Scientist: The target is BMS_0696, a UPF0235 family protein from the marine bacterium Halobacteriovorax marinus, and the binder is a nanobody. Every structure and every binding outcome we discuss is computed, not measured.
Target sequence: MQAYKIECSDSYLSFELNIWAKPGAKVEKSIVGDEGEIIIYIKERPIDGQANKAFIKYLAAQLSITKSSVSLSRGSKSRFKRFSFQFTFTDRKDFDYYFKKINLFLNND
Starting nanobody: QVQLVESGGGSAQPGGSLRLSCAVSGSTSNIIAMGWFRQAPGKQRELVARIYSLDGSTNYADSVKGRFTISRDNGWNTVYLQSNSLKPEDSAVYYCNVDKTTEIRVNLYSYWGQGTQVTVSS

Co-folded model of the target and the binder:
């Protein structure tokens, strides 16, 4: 739904994700808005980049990936943020492993 | 939407060759990967070969390396599996697979053919 710039080879998969950021919320969650946008709520307040780290942590948890696979590429000081994801394949975590995880995240959560 | 039709299956002797083809109808834009999978009776479906659209790189199952070659035409309308030095354990239903995304809102889609039987006599 909201991922773009998908690149994939025999050794890696990468994509970007645009979100609307809602720091300082009572609960952590993600929803899809009326226009298909991804809205992510985190508890951390937008102080000294702590919220940006919390969004990375949240996204990594939702996809069951390491935080090092997720980086903020745009919108450090904006409620509209772009995150970059990069996965290097291993014998156990290959193309099919990541394709399934991303598909579940984009289509159902 | 994408529809996939496999052809080129059939019977072969050990050491023989078959060339499988998969015709892709519908939009071939935004293809991430195309591949061949196989399933023998009582076994799980397994990857045989995959080719990636970004750079043309490939993956092969260890059991087919050096014997099978995946390729495609310039327009991604057809993907091929050249299957050489065939063995009885290569007998299976072979499925074509296309994984793609959309241009504006990226969703991930996986499309499968109905399969073509390959039988290598023992």
């Amino acid at each position: 739904m909201q991922a773009y710039k998908i690149e994939c080879s025999d050794s890696y998969l990468s994509f970007e994700l645009n979100i609307w950021a809602k720091p300082g919320a009572k609960v952590e969650k993600s929803i899809v808005g009326d226009e298909g946008e991804i809205i992510i709520y985190i508890k951390e307040r937008p102080i000294d980049g702590q919220a940006n780290k919390a969004f990375i942590k949240y996204l990594a948890a939702q996809l069951s990936i390491t935080k090092s696979s997720v980086s903020l590429s745009r919108g450090s000081k904006s409620r509209f943020k772009r995150f970059s994801f990069q996965f290097t394949f291993t014998d156990r975590k290959d193309f099919d492993y990541y394709f399934k995880k991303i598909n579940l995240f984009l289509n159902n959560d | 939407q994408v529809q996939l039709v496999e052809s080129g299956g059939g019977s072969a002797q050990p050491g023989g060759s078959l060339r499988l083809s998969c015709a892709v109808s519908g939009s071939t834009s935004n293809i991430i990967a195309m591949g061949w999978f196989r399933q023998a009776p009582g076994k799980q479906r397994e990857l045989v070969a995959r080719i990636y659209s970004l750079d043309g790189s490939t993956n092969y199952a260890d059991s087919v390396k050096g014997r099978f070659t995946i390729s495609r035409d310039n327009g991604w309308n057809t993907v091929y599996l050249q299957s050489n030095s065939l063995k009885p354990e290569d007998s299976a239903v072979y499925y074509c697979n296309v994984d793609k995304t959309t241009e504006i809102r990226v969703n991930l889609y996986s499309y499968w053919g109905q399969g073509t039987q390959v039988t290598v006599s023992s």
Numbering runs straight along each chain, not by an antibody scheme. How is the starting design predicted to sit?

Colleague: It uses all three binding loops. In CDR1, Ile32 rests against the target's Ile6, Cys8 and Phe95. In CDR2, Arg50 lies on the target's Phe95 and forms a salt bridge with Asp96, Tyr52 covers Cys8, Ser9, Asp10 and Phe95, and Leu54 touches Glu7 and Cys8. The side chain of Ser57 hydrogen-bonds to the backbone of Asp10. In CDR3, Val106 meets Ala3 and Ile6, while Leu108 nestles among Phe99, Ile102 and Asn103 on a target helix.

Scientist: Take the first variant, Tyr109 to Trp, late in CDR3. What does it do?

Colleague: It is about level with the parent sequence in silico, so the parent sequence stays. Tyr109 only grazes the target's Phe99, and Trp109 does the same. A larger aromatic ring probably matters little where there is so little contact.

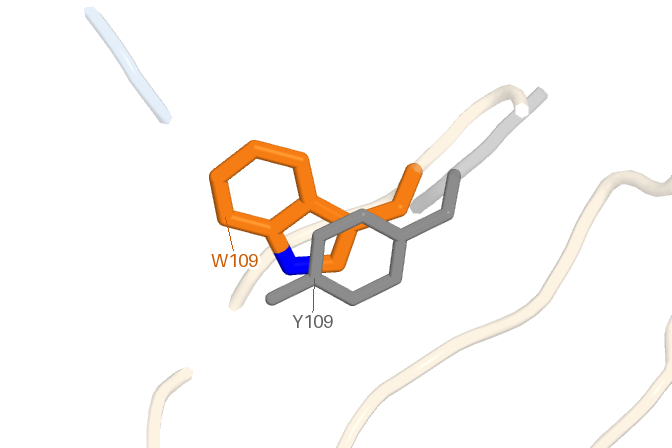
Close-up of Tyr109 to Trp, with the old side chain in gray and the new one in orange; no target residue (blue) is close enough to be drawn. Throughout, dashed lines are the polar contacts of just the one model drawn; the description keeps to bonds found in a majority of the models.

Scientist: Next, a pair of CDR2 mutations: Tyr52 to Phe and Leu54 to Ala.

Colleague: The pair is a better predicted binder and becomes the parent sequence. Phe52 keeps all of Tyr52's neighbors: Cys8, Ser9, Asp10 and Phe95. Ala54 gives up Glu7 and just brushes Cys8. Elsewhere, Ala33 now meets Phe95, Thr101 moves from Ile6 to Tyr4, and the backbone of Val106 hydrogen-bonds to Tyr4. Phe52 may suit its largely nonpolar surroundings, but the pair cannot tell us which mutation helps.

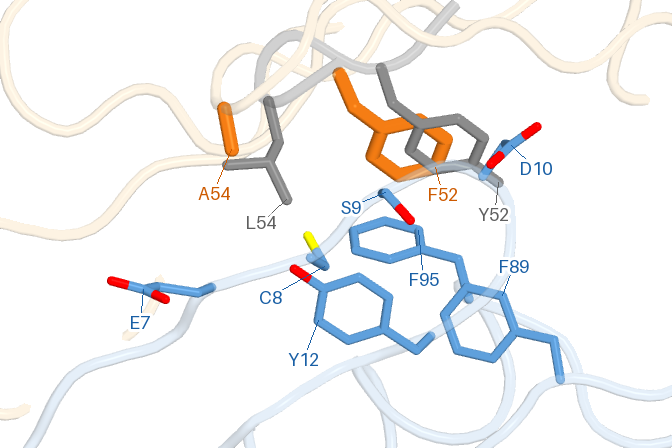
Close-up of Tyr52 to Phe and Leu54 to Ala, with target residues Glu7, Cys8, Ser9, Asp10, Tyr12, Phe89 and Phe95.

Scientist: In CDR3, what about Thr102 to Leu with Val106 to Gly?

Colleague: The calculation disfavors it, and the parent sequence stays. Thr102 has only a glancing contact with Tyr4, and Leu102 has no steady one. Val106 sits against the target's Val32, Gly36, Ile38 and Leu106, with a backbone hydrogen bond to Tyr4; Gly106 keeps only faint touches. Glycine has no side chain to cover that nonpolar patch, which is a likely part of the loss. Asn59 also loses its hydrogen bond to the backbone of Asp10.

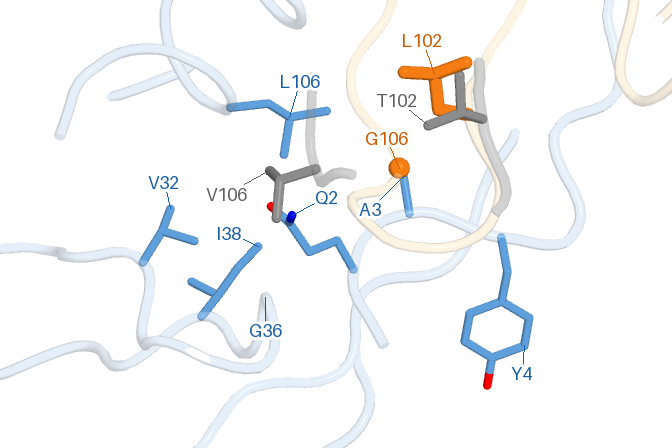
Close-up of Val106 to Gly and Thr102 to Leu, with target residues Gln2, Ala3, Tyr4, Val32, Gly36, Ile38 and Leu106.

Scientist: Position 54 now holds alanine. What about Ala54 to Phe?

Colleague: It underperforms the parent sequence in silico and is dropped. Phe54 gains contact with Glu7, and Thr101 returns to Ile6. In exchange, Asn59 loses its hydrogen bond to the backbone of Asp10, and Val106 loses both its backbone bond to Tyr4 and its contact with Val32. Perhaps the bulky ring disturbs the neighboring contacts.

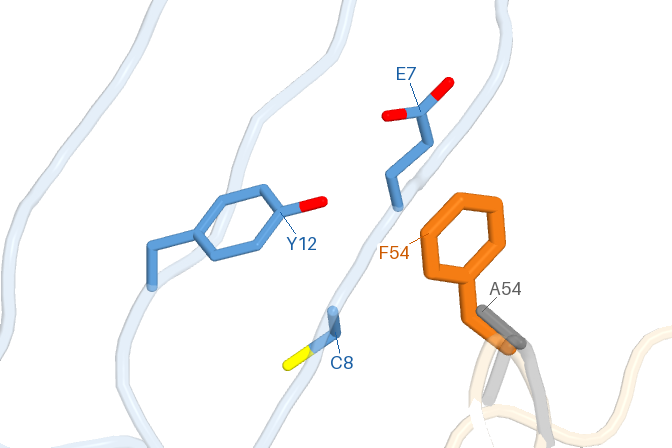
Close-up of Ala54 to Phe, with target residues Glu7, Cys8 and Tyr12.

Scientist: Thr101 to Ile, in CDR3?

Colleague: This mutation is predicted to stabilize the complex, and it joins the parent sequence. Thr101 lies on Tyr4, whereas Ile101 lies on Ile6, a nonpolar match that plausibly helps. The whole pose shifts, though, so other changes may contribute. Asn30 reaches Ile6, Ser53 pairs backbone to backbone with Cys8, and Ala54 meets Glu7, while Ile32 leaves Ile6 and Asn59 leaves Asp10.

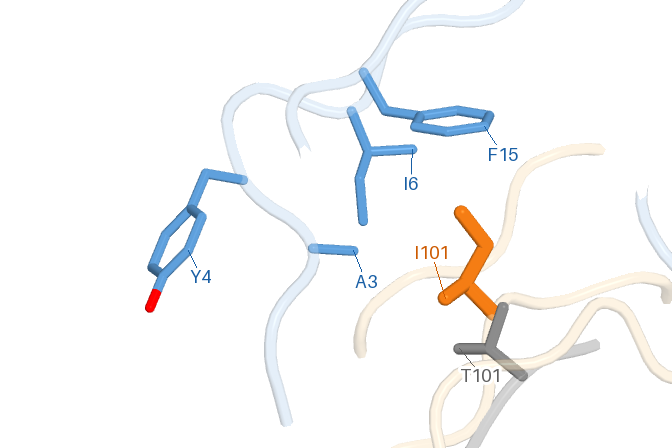
Close-up of Thr101 to Ile, with target residues Ala3, Tyr4, Ile6 and Phe15.

Scientist: Now Asp99 to Ser together with Arg105 to Val.

Colleague: Predicted affinity is lower, so the parent sequence holds. The contacts don't explain why. Ser99 still rests on Phe95 and Phe99, as Asp99 does, and Val105 sits more firmly on Gly36 than Arg105. Val106 and Ser110 even gain contact with Leu17 and Phe99.

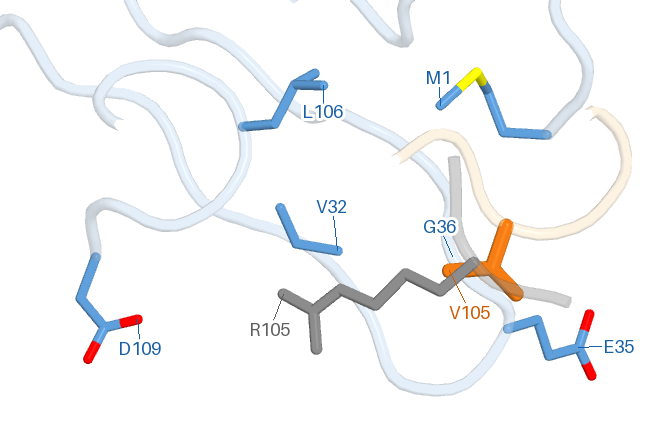
Close-up of Arg105 to Val, with target residues Met1, Val32, Glu35, Gly36, Leu106 and Asp109.

Scientist: Ser110 to Gln, at the end of CDR3?

Colleague: It is a poorer predicted binder and isn't kept. Ser110 scarcely reaches Phe99; Gln110 lies against it, and Val106 gains Leu17. More contact brings no predicted benefit here, and the contacts don't say why.

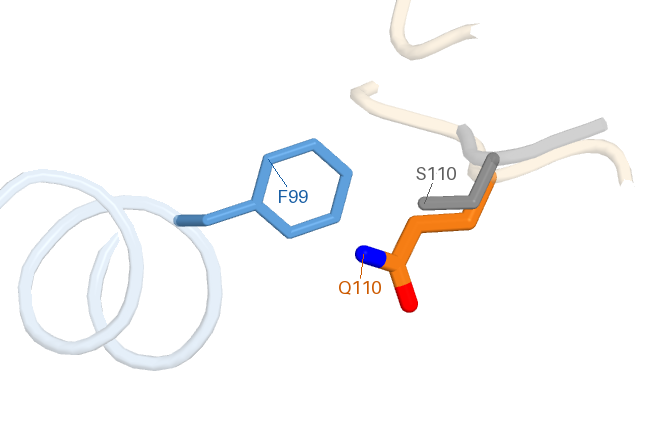
Close-up of Ser110 to Gln, with target residue Phe99.

Scientist: What about Ser57 to His with Arg105 to Val?

Colleague: This one is predicted to destabilize the complex severely, and it is set aside. In the parent sequence, the side chain of Ser57 hydrogen-bonds to the backbone of Asp10, and Arg105 is only near Gly36. The variant has no reliably predicted placement on the target, so there are no new contacts to interpret, and the two mutations can't be separated.

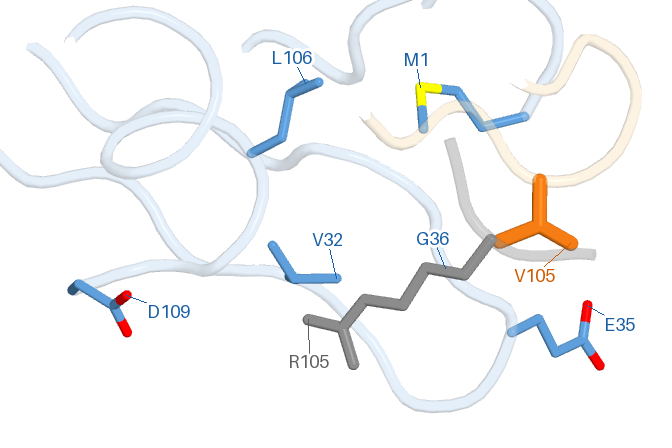
Close-up of Arg105 to Val, with target residues Met1, Val32, Glu35, Gly36, Leu106 and Asp109.

Scientist: Thr58 to His plus Leu108 to Ile?

Colleague: The calculation disfavors this pair, and the parent sequence remains. Yet the contacts look the same. His58 grazes Asp10 as Thr58 does, and Ile108 keeps Phe99, Ile102 and the backbone hydrogen bond to Asn103. Nothing there accounts for the drop.

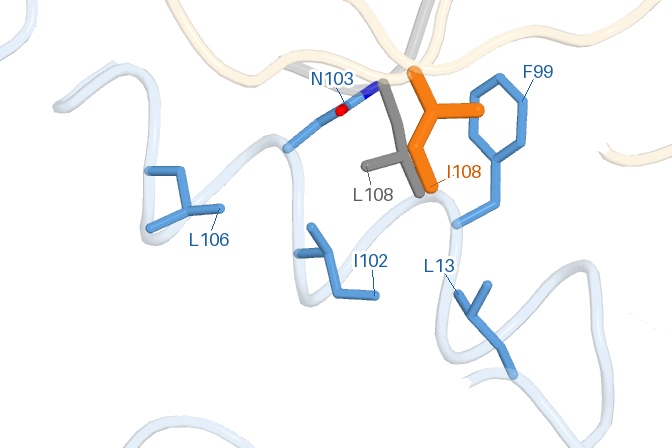
Close-up of Leu108 to Ile, with target residues Leu13, Phe99, Ile102, Asn103 and Leu106.

Scientist: Glu103 to Pro with Val106 to Ile, both in CDR3?

Colleague: It underperforms by a wide margin in silico and is not carried forward. Glu103 barely meets Met1, while Pro103 rests on Ala3 and pairs through its backbone with Gln2 and Ala3. Ile106 trades Met1 and Gln2 for Leu17 and Leu106, keeping Ala3. Asn30 loses Ile6, and the binder's Asn107 loses its hydrogen bond to the target's own Asn107. Those losses seem modest for so large a drop, and neither mutation can be singled out.

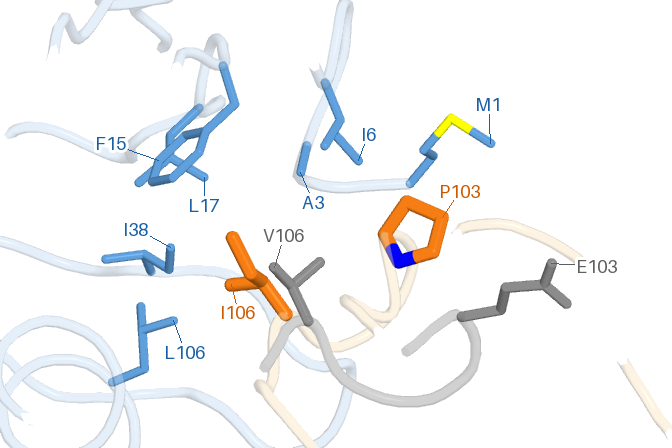
Close-up of Val106 to Ile and Glu103 to Pro, with target residues Met1, Ala3, Ile6, Phe15, Leu17, Ile38 and Leu106.

Scientist: Ser57 to Tyr with Leu108 to Asn?

Colleague: Predicted affinity is far lower, and the parent sequence stays. Leu108 sits on Phe99 and Ile102 with a backbone bond to Asn103; Asn108 holds nothing steadily. A polar side chain is probably a poor match for that nonpolar spot. Tyr57 lies on Ser9 and lacks Ser57's hydrogen bond to Asp10. The pose also shifts, so the blame can't be divided.

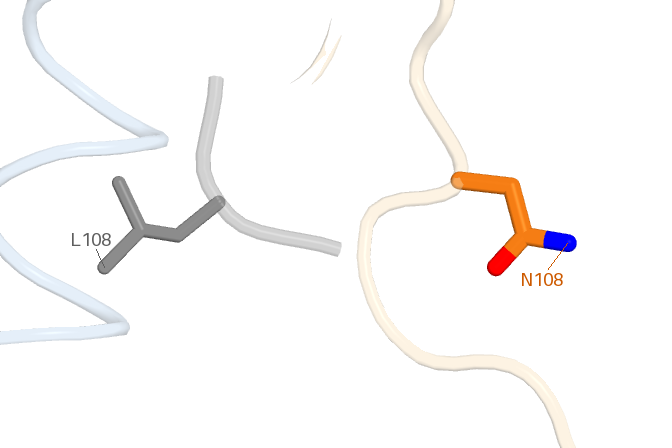
Close-up of Leu108 to Asn, with the old binder laid onto the new pose; no target residue is close enough to be drawn.

Scientist: Ile32 to Leu, in CDR1, with Glu103 to Pro?

Colleague: The calculation favors this variant, which becomes the parent sequence. Leu32 keeps Cys8 and Phe95 but leaves Leu13. Pro103 lies on Met1 and Ala3 and pairs backbone to backbone with Gln2 and Ala3, where Glu103 hardly touches the target. Val106 gains Leu17 and Leu106, although Leu108 loses its backbone bond to Asn103. The firmer hold at 103 may help, but Leu32 arrives with it, so the credit is shared.

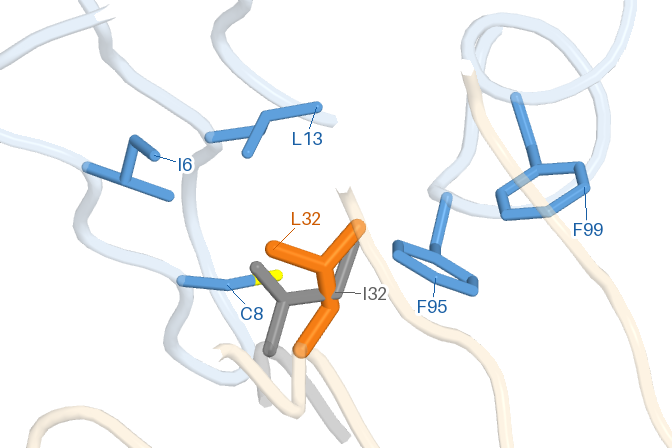
Close-up of Ile32 to Leu, with target residues Ile6, Cys8, Leu13, Phe95 and Phe99.

Scientist: Ser53 to Arg and Leu108 to Ala?

Colleague: The pair is a much poorer predicted binder and is rejected. Arg53 finds no steady partner, and the backbone pairing of Ser53 with Cys8 disappears. Ala54 loses Glu7 and Cys8 too. Ala108 keeps Phe99 and Asn103 but not Ile102, probably because it is smaller. Either mutation could be responsible.

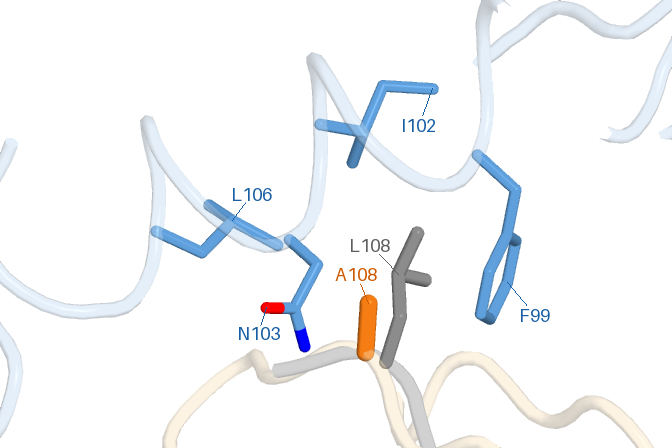
Close-up of Leu108 to Ala, with target residues Phe99, Ile102, Asn103 and Leu106.

Scientist: Leu108 to Ile again, now with Ser110 to Phe?

Colleague: It is predicted to destabilize the complex strongly, so the parent sequence stands. Locally, contact grows: Ile108 adds Leu106, and Phe110 adds Asn103 to Phe99. Farther away, Ser53 loses its backbone pairing with Cys8, Ala54 loses Glu7, and Pro103 loses Met1. The added bulk may cost more elsewhere than it gains.

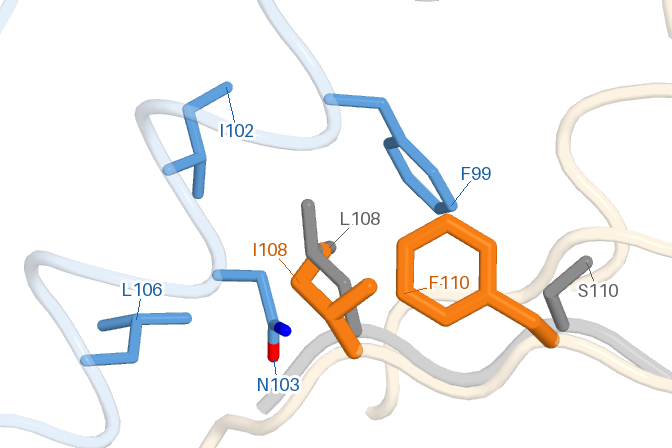
Close-up of Leu108 to Ile and Ser110 to Phe, with target residues Phe99, Ile102, Asn103 and Leu106.

Scientist: Ile101 to Tyr, on its own?

Colleague: It falls far short of the parent sequence in silico and is dropped. Tyr101 touches Lys5 and Ile6, and its side chain hydrogen-bonds to the backbone of Ile6. But Ser53 loses its pairing with Cys8, and Pro103 loses Met1 and its pairing with Gln2. The larger side chain perhaps fits only by disturbing those neighbors.

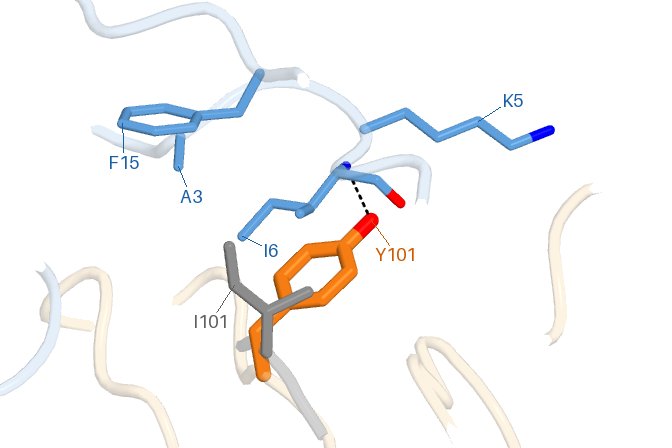
Close-up of Ile101 to Tyr, with target residues Ala3, Lys5, Ile6 and Phe15.

Scientist: Phe52 back to Tyr, with Tyr109 to Leu?

Colleague: Predicted affinity drops sharply, and Phe52 and Tyr109 stay. Tyr52 has the same neighbors as Phe52, and Leu109 grazes Phe99 as Tyr109 does. The visible damage is at Pro103, which loses Met1 and its backbone pairings with Gln2 and Ala3. Why these mutations would cause that is unclear, and they aren't tested apart.

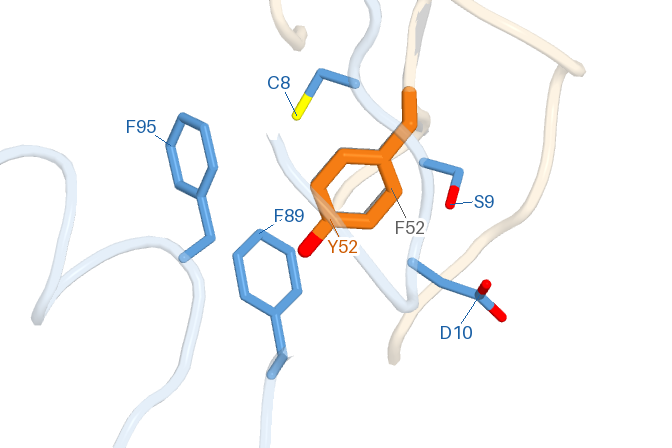
Close-up of Phe52 to Tyr, with target residues Cys8, Ser9, Asp10, Phe89 and Phe95.

Scientist: Arg50 to Gln, in CDR2?

Colleague: The calculation disfavors it heavily, and Arg50 stays. Arg50 lies along Phe95 and forms a salt bridge with Asp96. Glutamine is uncharged and cannot replace that bridge, which probably explains much of the loss. The variant has no trustworthy predicted pose, so its own contacts can't be read.

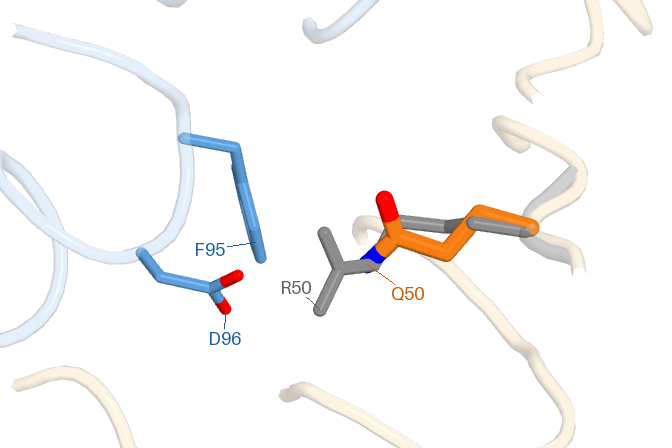
Close-up of Arg50 to Gln, with the variant laid onto the earlier design's pose and target residues Phe95 and Asp96.

Scientist: And Ser57 to Ala with Ile104 to Val?

Colleague: Predicted affinity is essentially unchanged, so the parent sequence stays. Ala57 still touches Asp10 but lacks the side-chain hydrogen bond to its backbone. Val104 settles on Met1, which Ile104 only grazes. Either that hydrogen bond contributes little, or small gains offset its loss.

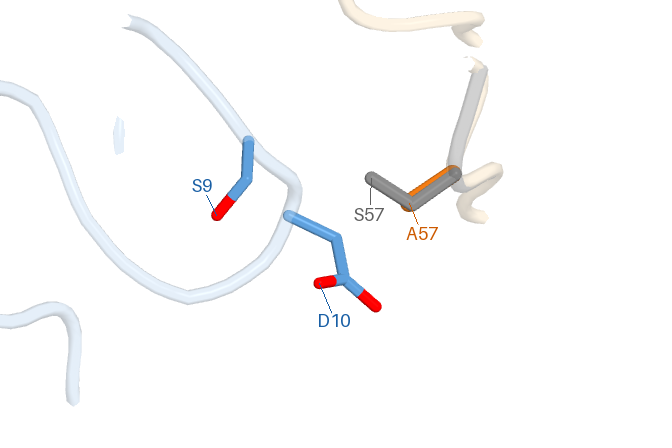
Close-up of Ser57 to Ala, with target residues Ser9 and Asp10.

Scientist: Where does that leave the best design?

Colleague: It is the parent sequence with Leu32, Phe52, Ala54, Ile101 and Pro103, and it is a far better predicted binder than the starting design.
Best design: QVQLVESGGGSAQPGGSLRLSCAVSGSTSNILAMGWFRQAPGKQRELVARIFSADGSTNYADSVKGRFTISRDNGWNTVYLQSNSLKPEDSAVYYCNVDKITPIRVNLYSYWGQGTQVTVSS

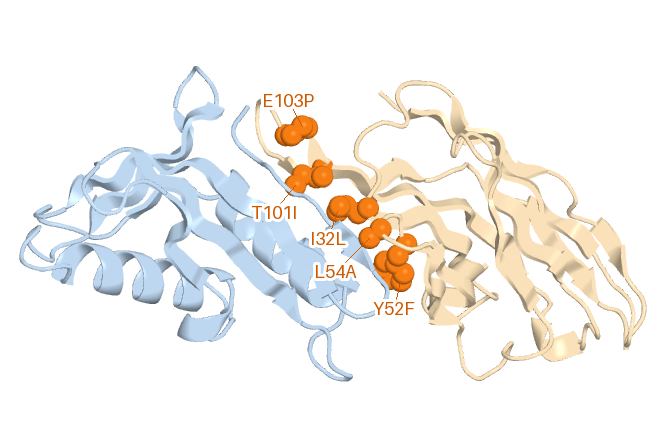
The whole final complex, with the target in pale blue, the binder in pale orange and the side chains that differ from the start as orange spheres.

Scientist: So what does this target want from a binder?

Colleague: The predictions favor a positive charge beside Asp96: keep Arg50, whose loss is among the clearest failures. Around Cys8 and Phe95, they favor nonpolar side chains, with Phe at 52 and Leu at 32, though both are tested only in pairs. Position 54 favors small Ala over Phe, and 101 favors Ile over Thr or Tyr.

At the target's first residues, Pro103 looks useful for its backbone pairing with Gln2 and Ala3, but it fails alongside Ile106, so its benefit depends on context. Val106 covers nonpolar surface, and both replacements, Gly and Ile, come in losing pairs. Leu108 is best left alone beside Phe99 and Ile102: Ile, Asn and Ala all appear in poorer variants, always with a second mutation.

Avoid enlarging Ser110, since Gln alone does worse and Phe does much worse in a pair. At 57, small Ser or Ala is tolerated, while His and Tyr appear only in heavily disfavored pairs. Above all, don't equate more contact with better predicted binding: Gln110 and Tyr101 both gain local contacts and still lose.